# Editing an antibody Fv against human protocadherin-15

Target, a cadherin domain of human protocadherin-15: TNSTYTVLVEENLPAGTTILQIEAKDVDLGANVSYRIRSPEVKHFFALHPFTGELSLLRSLDYEAFPDQEASITFLVEAFDIYGTMPPGIATVTVIVKDMNDYPPVF

Starting Fv, with the heavy chain (HC) and light chain (LC) each numbered sequentially: VH: EVQLVESGGGLVQPGGSLRLSCAASGFTISDAPIHWVRQAPGKGLEWVASISLYLGDTSYADSVKGRFTISADTSKNTAYLQMNSLRAEDTAVYYCARGELINPNYEVKPYNLYLEYWGQGTLVTVSS VL: DIQMTQSPSSLSASVGDRVTITCRASQSIGSYLAWYQQKPGKAPKLLIYSASKLQSGVPSRFSGSRSGTDFTLTISSLQPEDFATYYCQQDFGLPLTFGQGTKVEIK

All structures and effects here are computed rather than measured, with each outcome drawn from a comparison of predicted interface scores.

## Step 1: LC G30K

LC G30K is computed to be strongly unfavorable. In CDR-L1, the glycine only grazes target D62, E64 and A65, and with lysine the complex cannot be modelled confidently. A positive charge might seem suited to these acidic neighbors, but the site may need glycine's small size or backbone freedom. The starting design remains the baseline.

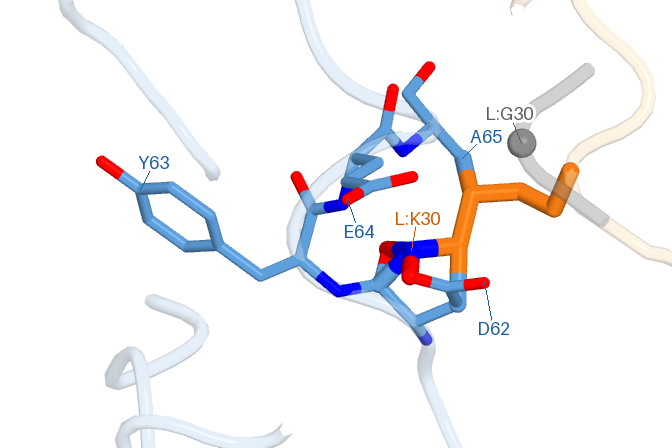
LC G30K near target D62, Y63, E64 and A65, with the old side chain in gray, the new one in orange and target residues in blue. Only one of the repeated predictions is pictured each time, with dashes for its possible hydrogen bonds; only those that persist from model to model count as bonds in the text.

## Step 2: HC Y54I, HC P110L and LC L94N

Together, HC Y54I, HC P110L and LC L94N are far inferior by the score. HC P110 in CDR-H3 originally rests against target A15, while HC Y54 lightly touches target A47 and L58, and LC L94 brushes target H44. The variant has no reliable pose and is dropped. Losing the proline could loosen the loop, but no single edit can be blamed.

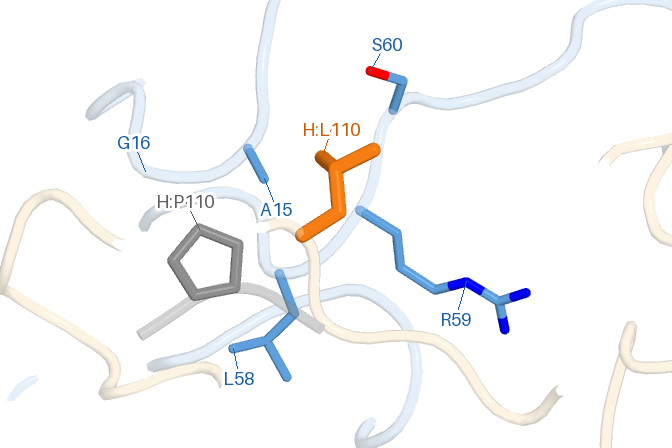
HC P110L beside target A15, G16, L58, R59 and S60.

## Step 3: HC N112P, LC L33F and LC F92L

The combination of HC N112P, LC L33F and LC F92L is computed to be favorable. At LC 92 in CDR-L3, leucine keeps the backbone hydrogen bond to target R59 but gives up phenylalanine's packing on target F45, A65 and F66. HC 112 still only skims target R59, and LC 33 has no stable target contact with either residue.

The contacts do not explain the gain. Proline may stiffen CDR-H3, or the LC edits may settle their loops. All three enter the baseline.

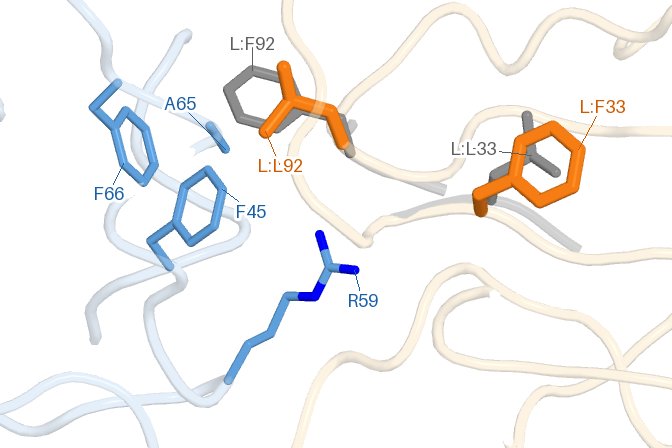
LC F92L and LC L33F, with target F45, R59, A65 and F66.

## Step 4: LC D91L

By the score, LC D91L is far inferior to the baseline. The CDR-L3 aspartate holds target R59 through a salt bridge and a backbone hydrogen bond, and the leucine variant yields no confident complex. Leucine cannot pair with arginine's charge, so the edit probably removes an anchor. The aspartate stays.

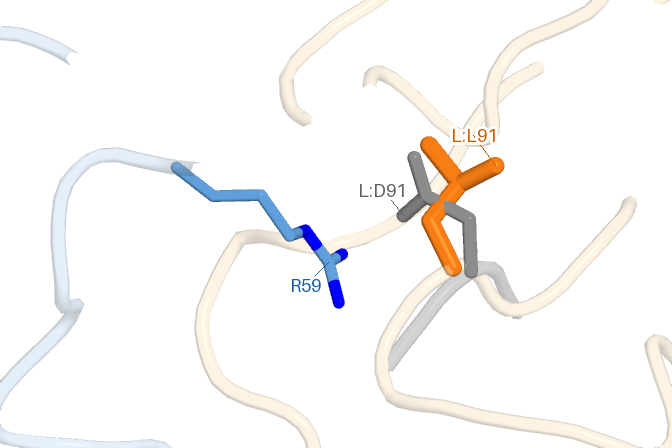
LC D91L next to target R59.

## Step 5: HC Y111D, LC I29M and LC L92Y

HC Y111D, LC I29M and LC L92Y are computed to be unfavorable as a set. Aspartate at HC 111 preserves the backbone-to-backbone hydrogen bond with target L58 but loses the tyrosine's packing on target H44 and L58. LC Y92 restores aromatic contact with target F45, A65 and F66, yet its backbone bond to target R59 disappears, as does the LC D91 salt bridge. LC 29 remains peripheral.

The recovered packing may not make up for the losses around target L58 and R59. None of these edits is kept.

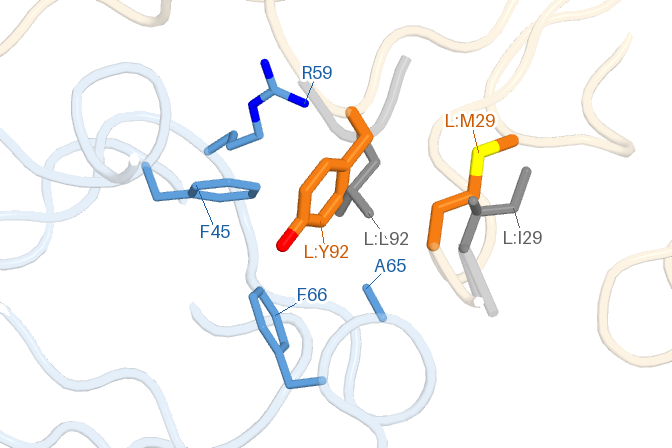
LC L92Y and LC I29M, with target F45, R59, A65 and F66.

## Step 6: HC I34V

HC I34V is computed to be about neutral. Neither residue at this CDR-H1 position makes steady contact with the target, and trimming a methyl group appears to be tolerated. The baseline keeps isoleucine.

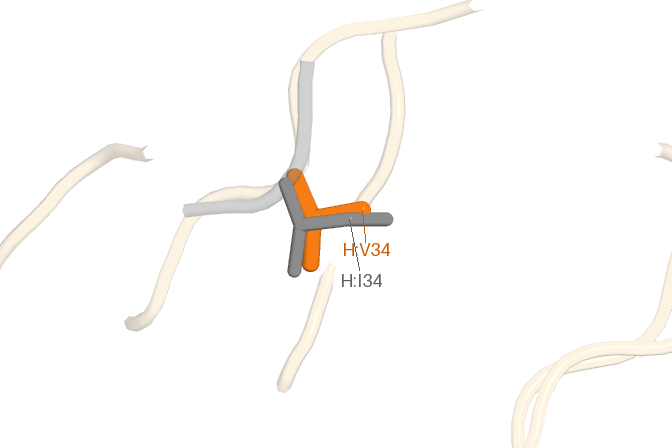
HC I34V, with no target residue near enough to draw.

## Step 7: HC L113V and LC G30Y

Pairing HC L113V with LC G30Y gives a far inferior score. In the baseline, HC L113 lies against target R59, and LC G30 sits just beside target D62, E64 and A65. The variant cannot be placed with confidence and is discarded. Valine may have too little reach, while tyrosine may crowd the site that also rejects lysine, but their effects are not separated.

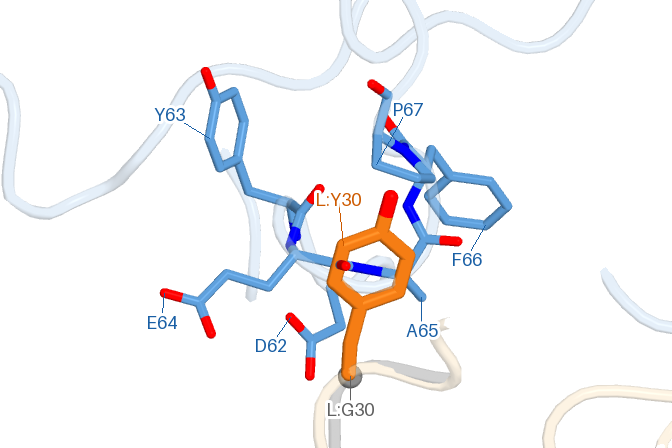
LC G30Y laid onto the earlier design's pose, beside target residues D62 through P67.

## Step 8: HC L113F and LC D91E

HC L113F with LC D91E is computed to be strongly unfavorable. The phenylalanine packs against target H44 instead of R59. The glutamate retains the backbone hydrogen bond to target R59 but not the salt bridge, despite having the same charge as aspartate.

CDR-H3 also rearranges: HC Y106 replaces HC V108 against target G16, and HC Y111 loses its backbone bond with target L58. The larger side chains seem to disturb a close fit around the arginine. The baseline is unchanged.

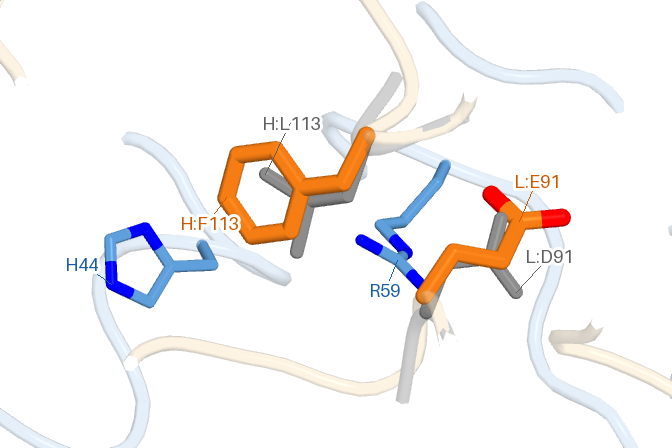
HC L113F and LC D91E, with target H44 and R59.

## Step 9: HC P110F

The score puts HC P110F far below the baseline. Proline packs on target A15, and phenylalanine extends that contact to target L58 and R59. Elsewhere, HC V108 leaves target S56, and HC L55 shifts from target L58 to K43. The wider contact brings no net benefit, perhaps because proline's ring shapes CDR-H3, which would also fit step 2. Proline is retained.

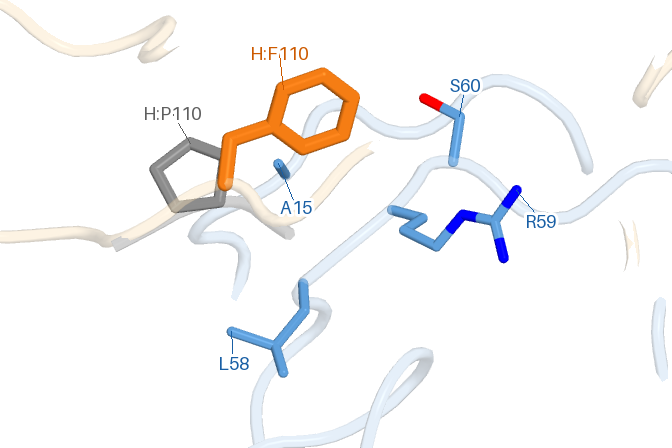
HC P110F against target A15, L58, R59 and S60.

## Step 10: HC L55V

HC L55V is superior by the score. This CDR-H2 position packs on target L58 as leucine and on target K43 as valine. Meanwhile, LC L92 gains a backbone hydrogen bond to target H44, and LC L94 loses its packing there.

The shorter, branched side chain may sit more comfortably along the lysine's hydrocarbon stem. Moving to K43 is unlikely to be the whole explanation, since leucine does so too in step 9. Valine joins the baseline.

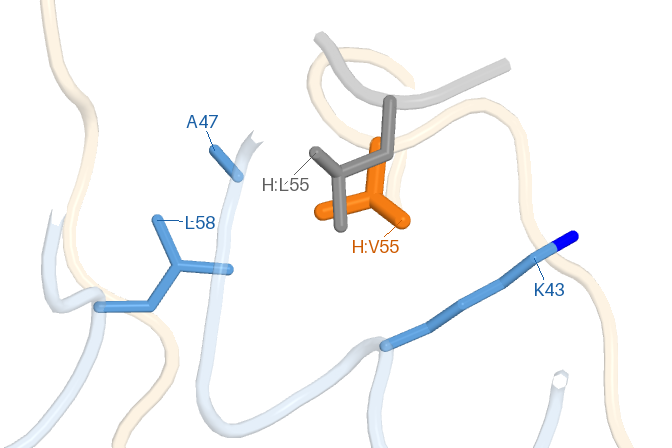
HC L55V among target K43, A47 and L58.

## Step 11: HC N105T, HC Y111V and HC L113T

The CDR-H3 edits HC N105T, HC Y111V and HC L113T are computed to be highly unfavorable. In the baseline, HC Y111 packs on target H44 and L58 and forms backbone hydrogen bonds to target L58 and R59. HC L113 covers target H44 and R59, whereas HC N105 only grazes target G16.

No dependable pose emerges, plausibly because shrinking both large side chains strips nonpolar surface from the center of the interface. The set is not carried forward.

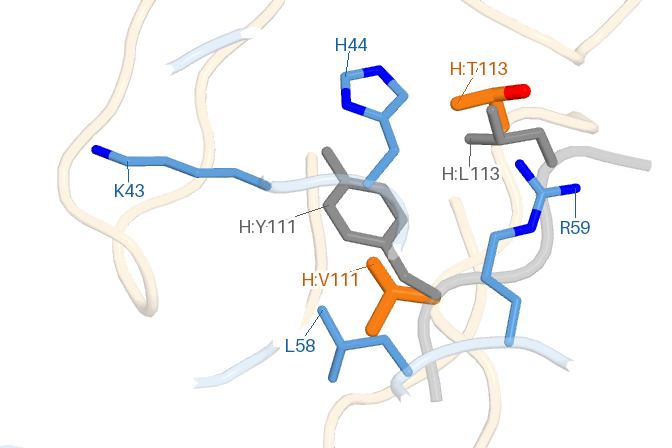
HC Y111V and HC L113T, with target K43, H44, L58 and R59.

## Step 12: LC S28R, LC I29F and LC D91E

Combined, LC S28R, LC I29F and LC D91E are inferior by the score. Arginine at LC 28 trades serine's packing on target P67 for glancing contact with target E64, A65 and P67. LC 29 still only brushes target A65, and LC S31 gains a hydrogen bond to target D62.

As in step 8, LC E91 keeps the backbone bond to target R59 without the salt bridge. This repeated loss suggests that glutamate's extra length misplaces the charge, although D91E is never tested alone. The baseline stands.

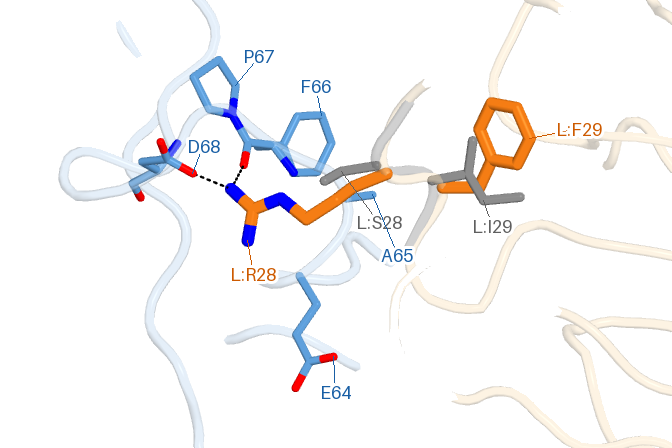
LC S28R and LC I29F beside target E64, A65, F66, P67 and D68.

## Step 13: HC G56D and HC I102D

Introducing HC G56D and HC I102D is computed to be favorable. HC 56 in CDR-H2 goes from no steady contact to lightly touching target K43, while HC 102 in CDR-H3 has none before or after. HC V55 gains packing on target A47, HC D57 on target K43, and LC R66 on target E64. The LC L92 backbone bond to target H44 is lost.

Added negative charge near the lysine may help seat CDR-H2, though no new salt bridge appears and neither edit is isolated. Both become part of the baseline.

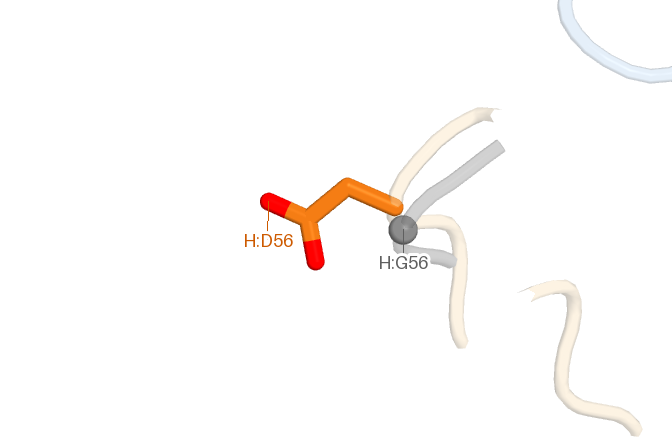
HC G56D, with no target residue close enough to be shown.

## Step 14: HC L101S and HC N103T

With HC L101S and HC N103T, the score is essentially level. Neither original CDR-H3 residue contacts the target steadily. HC S101 does not either, but HC T103 forms a hydrogen bond to the backbone of target A15. Such a bond at the rim may do little more than replace one with water. The pair is not adopted.

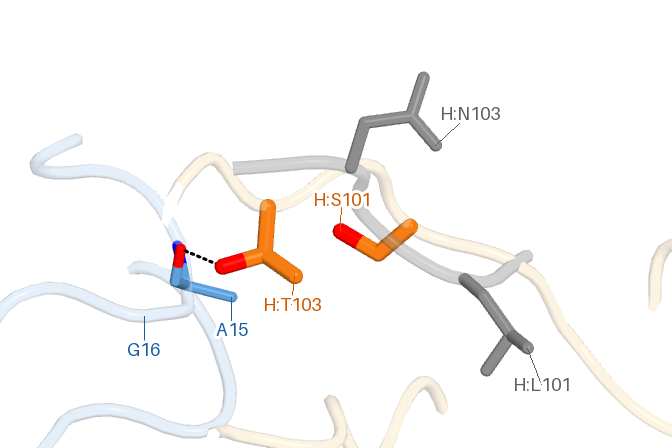
HC N103T and HC L101S near target A15 and G16, with the old binder laid onto the new pose.

## Step 15: HC N103T and HC K109P

HC N103T together with HC K109P is computed to make little difference. This time HC T103 merely brushes target A15, so its hydrogen bond seems to depend on context. HC 109 skims target L58 as either lysine or proline, and HC P110 loses its packing on target A15. That loss is tolerated, suggesting that P110 matters more for loop shape than for this contact. The baseline is kept.

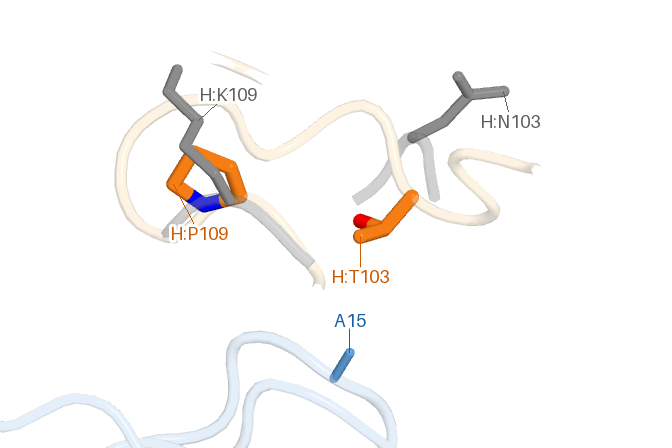
HC K109P and HC N103T near target A15.

## Step 16: LC Y32W

LC Y32W is far inferior by the score. The CDR-L1 tyrosine nestles among target F45, R59, D62 and A65 and hydrogen-bonds to the backbone of target S60 and D62. With tryptophan, no confident pose is found. It is bulkier and lacks the hydroxyl, so this site probably needs both tyrosine's shape and its polar tip. Tyrosine stays.

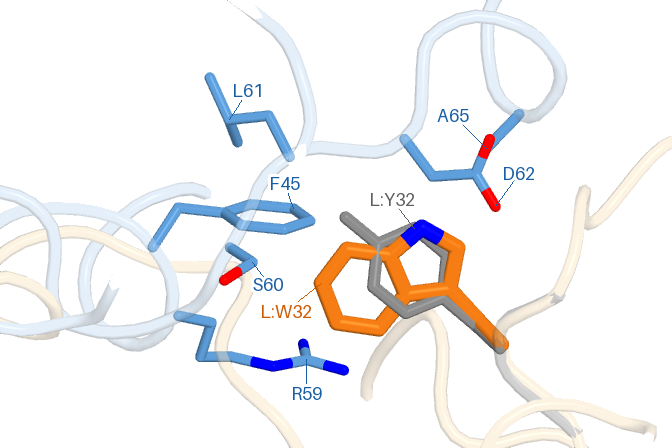
LC Y32W laid onto the earlier design's pose, among target F45, R59, S60, L61, D62 and A65.

## Step 17: HC Y111F and LC Y32L

The edits HC Y111F and LC Y32L are computed to be strongly unfavorable, and the pose again becomes uncertain. In the baseline, HC Y111 packs on target K43, H44 and L58 and pairs with the L58 backbone, all of which phenylalanine could in principle preserve. Leucine at LC 32 has neither the ring nor the hydroxyl that engage target S60, D62 and their neighbors. Given step 16, it is the likelier cause, though this remains an inference. Neither edit is kept.

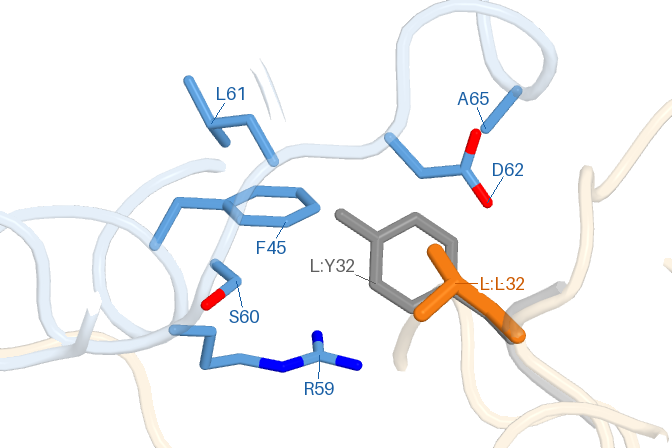
LC Y32L laid onto the earlier design's pose, with target F45, R59, S60, L61, D62 and A65.

## The final design

The best design is the baseline from step 13, which carries HC L55V, G56D, I102D and N112P, plus LC L33F and F92L. It is far superior to the start by the score, and its interface is confidently predicted.

Final sequence: VH: EVQLVESGGGLVQPGGSLRLSCAASGFTISDAPIHWVRQAPGKGLEWVASISLYVDDTSYADSVKGRFTISADTSKNTAYLQMNSLRAEDTAVYYCARGELDNPNYEVKPYPLYLEYWGQGTLVTVSS VL: DIQMTQSPSSLSASVGDRVTITCRASQSIGSYFAWYQQKPGKAPKLLIYSASKLQSGVPSRFSGSRSGTDFTLTISSLQPEDFATYYCQQDLGLPLTFGQGTKVEIK

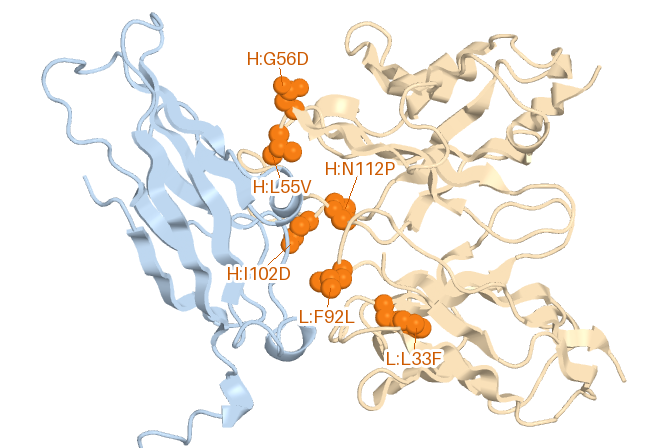
The whole final complex, with the target in pale blue, the binder in pale orange and side chains that differ from the start as orange spheres.

## What this target wants from a binder

The predictions favor a close fit around target residues L58 to D62. Target R59 is held by a short acidic side chain at LC 91, a backbone bond from LC L92 and packing from HC L113. Tyrosine at LC 32 supplies both a ring for packing and hydrogen bonds to the target S60 and D62 backbone. HC Y111 pairs with the backbone of target L58, and its aromatic ring appears suited to covering target K43, H44 and L58.

Around this core, the predictions favor proline at HC 110 beside target A15 and a compact valine at HC 55 against target K43 and A47. Nearby aspartates at HC 56 and 57 are compatible with the lysine. HC Y54 and V108 add packing, LC S31 bonds to target D62, and the framework residue LC R66 forms a salt bridge with target E64.

The predictions argue against bulk at LC 30, replacing LC Y32 or HC P110, and removing or lengthening the acid at LC 91. Replacements at HC 111 and 113 also fare poorly, although they are only tested alongside other edits. Extra contact alone is a poor guide: the computed gains come from edits that leave the central anchors in place.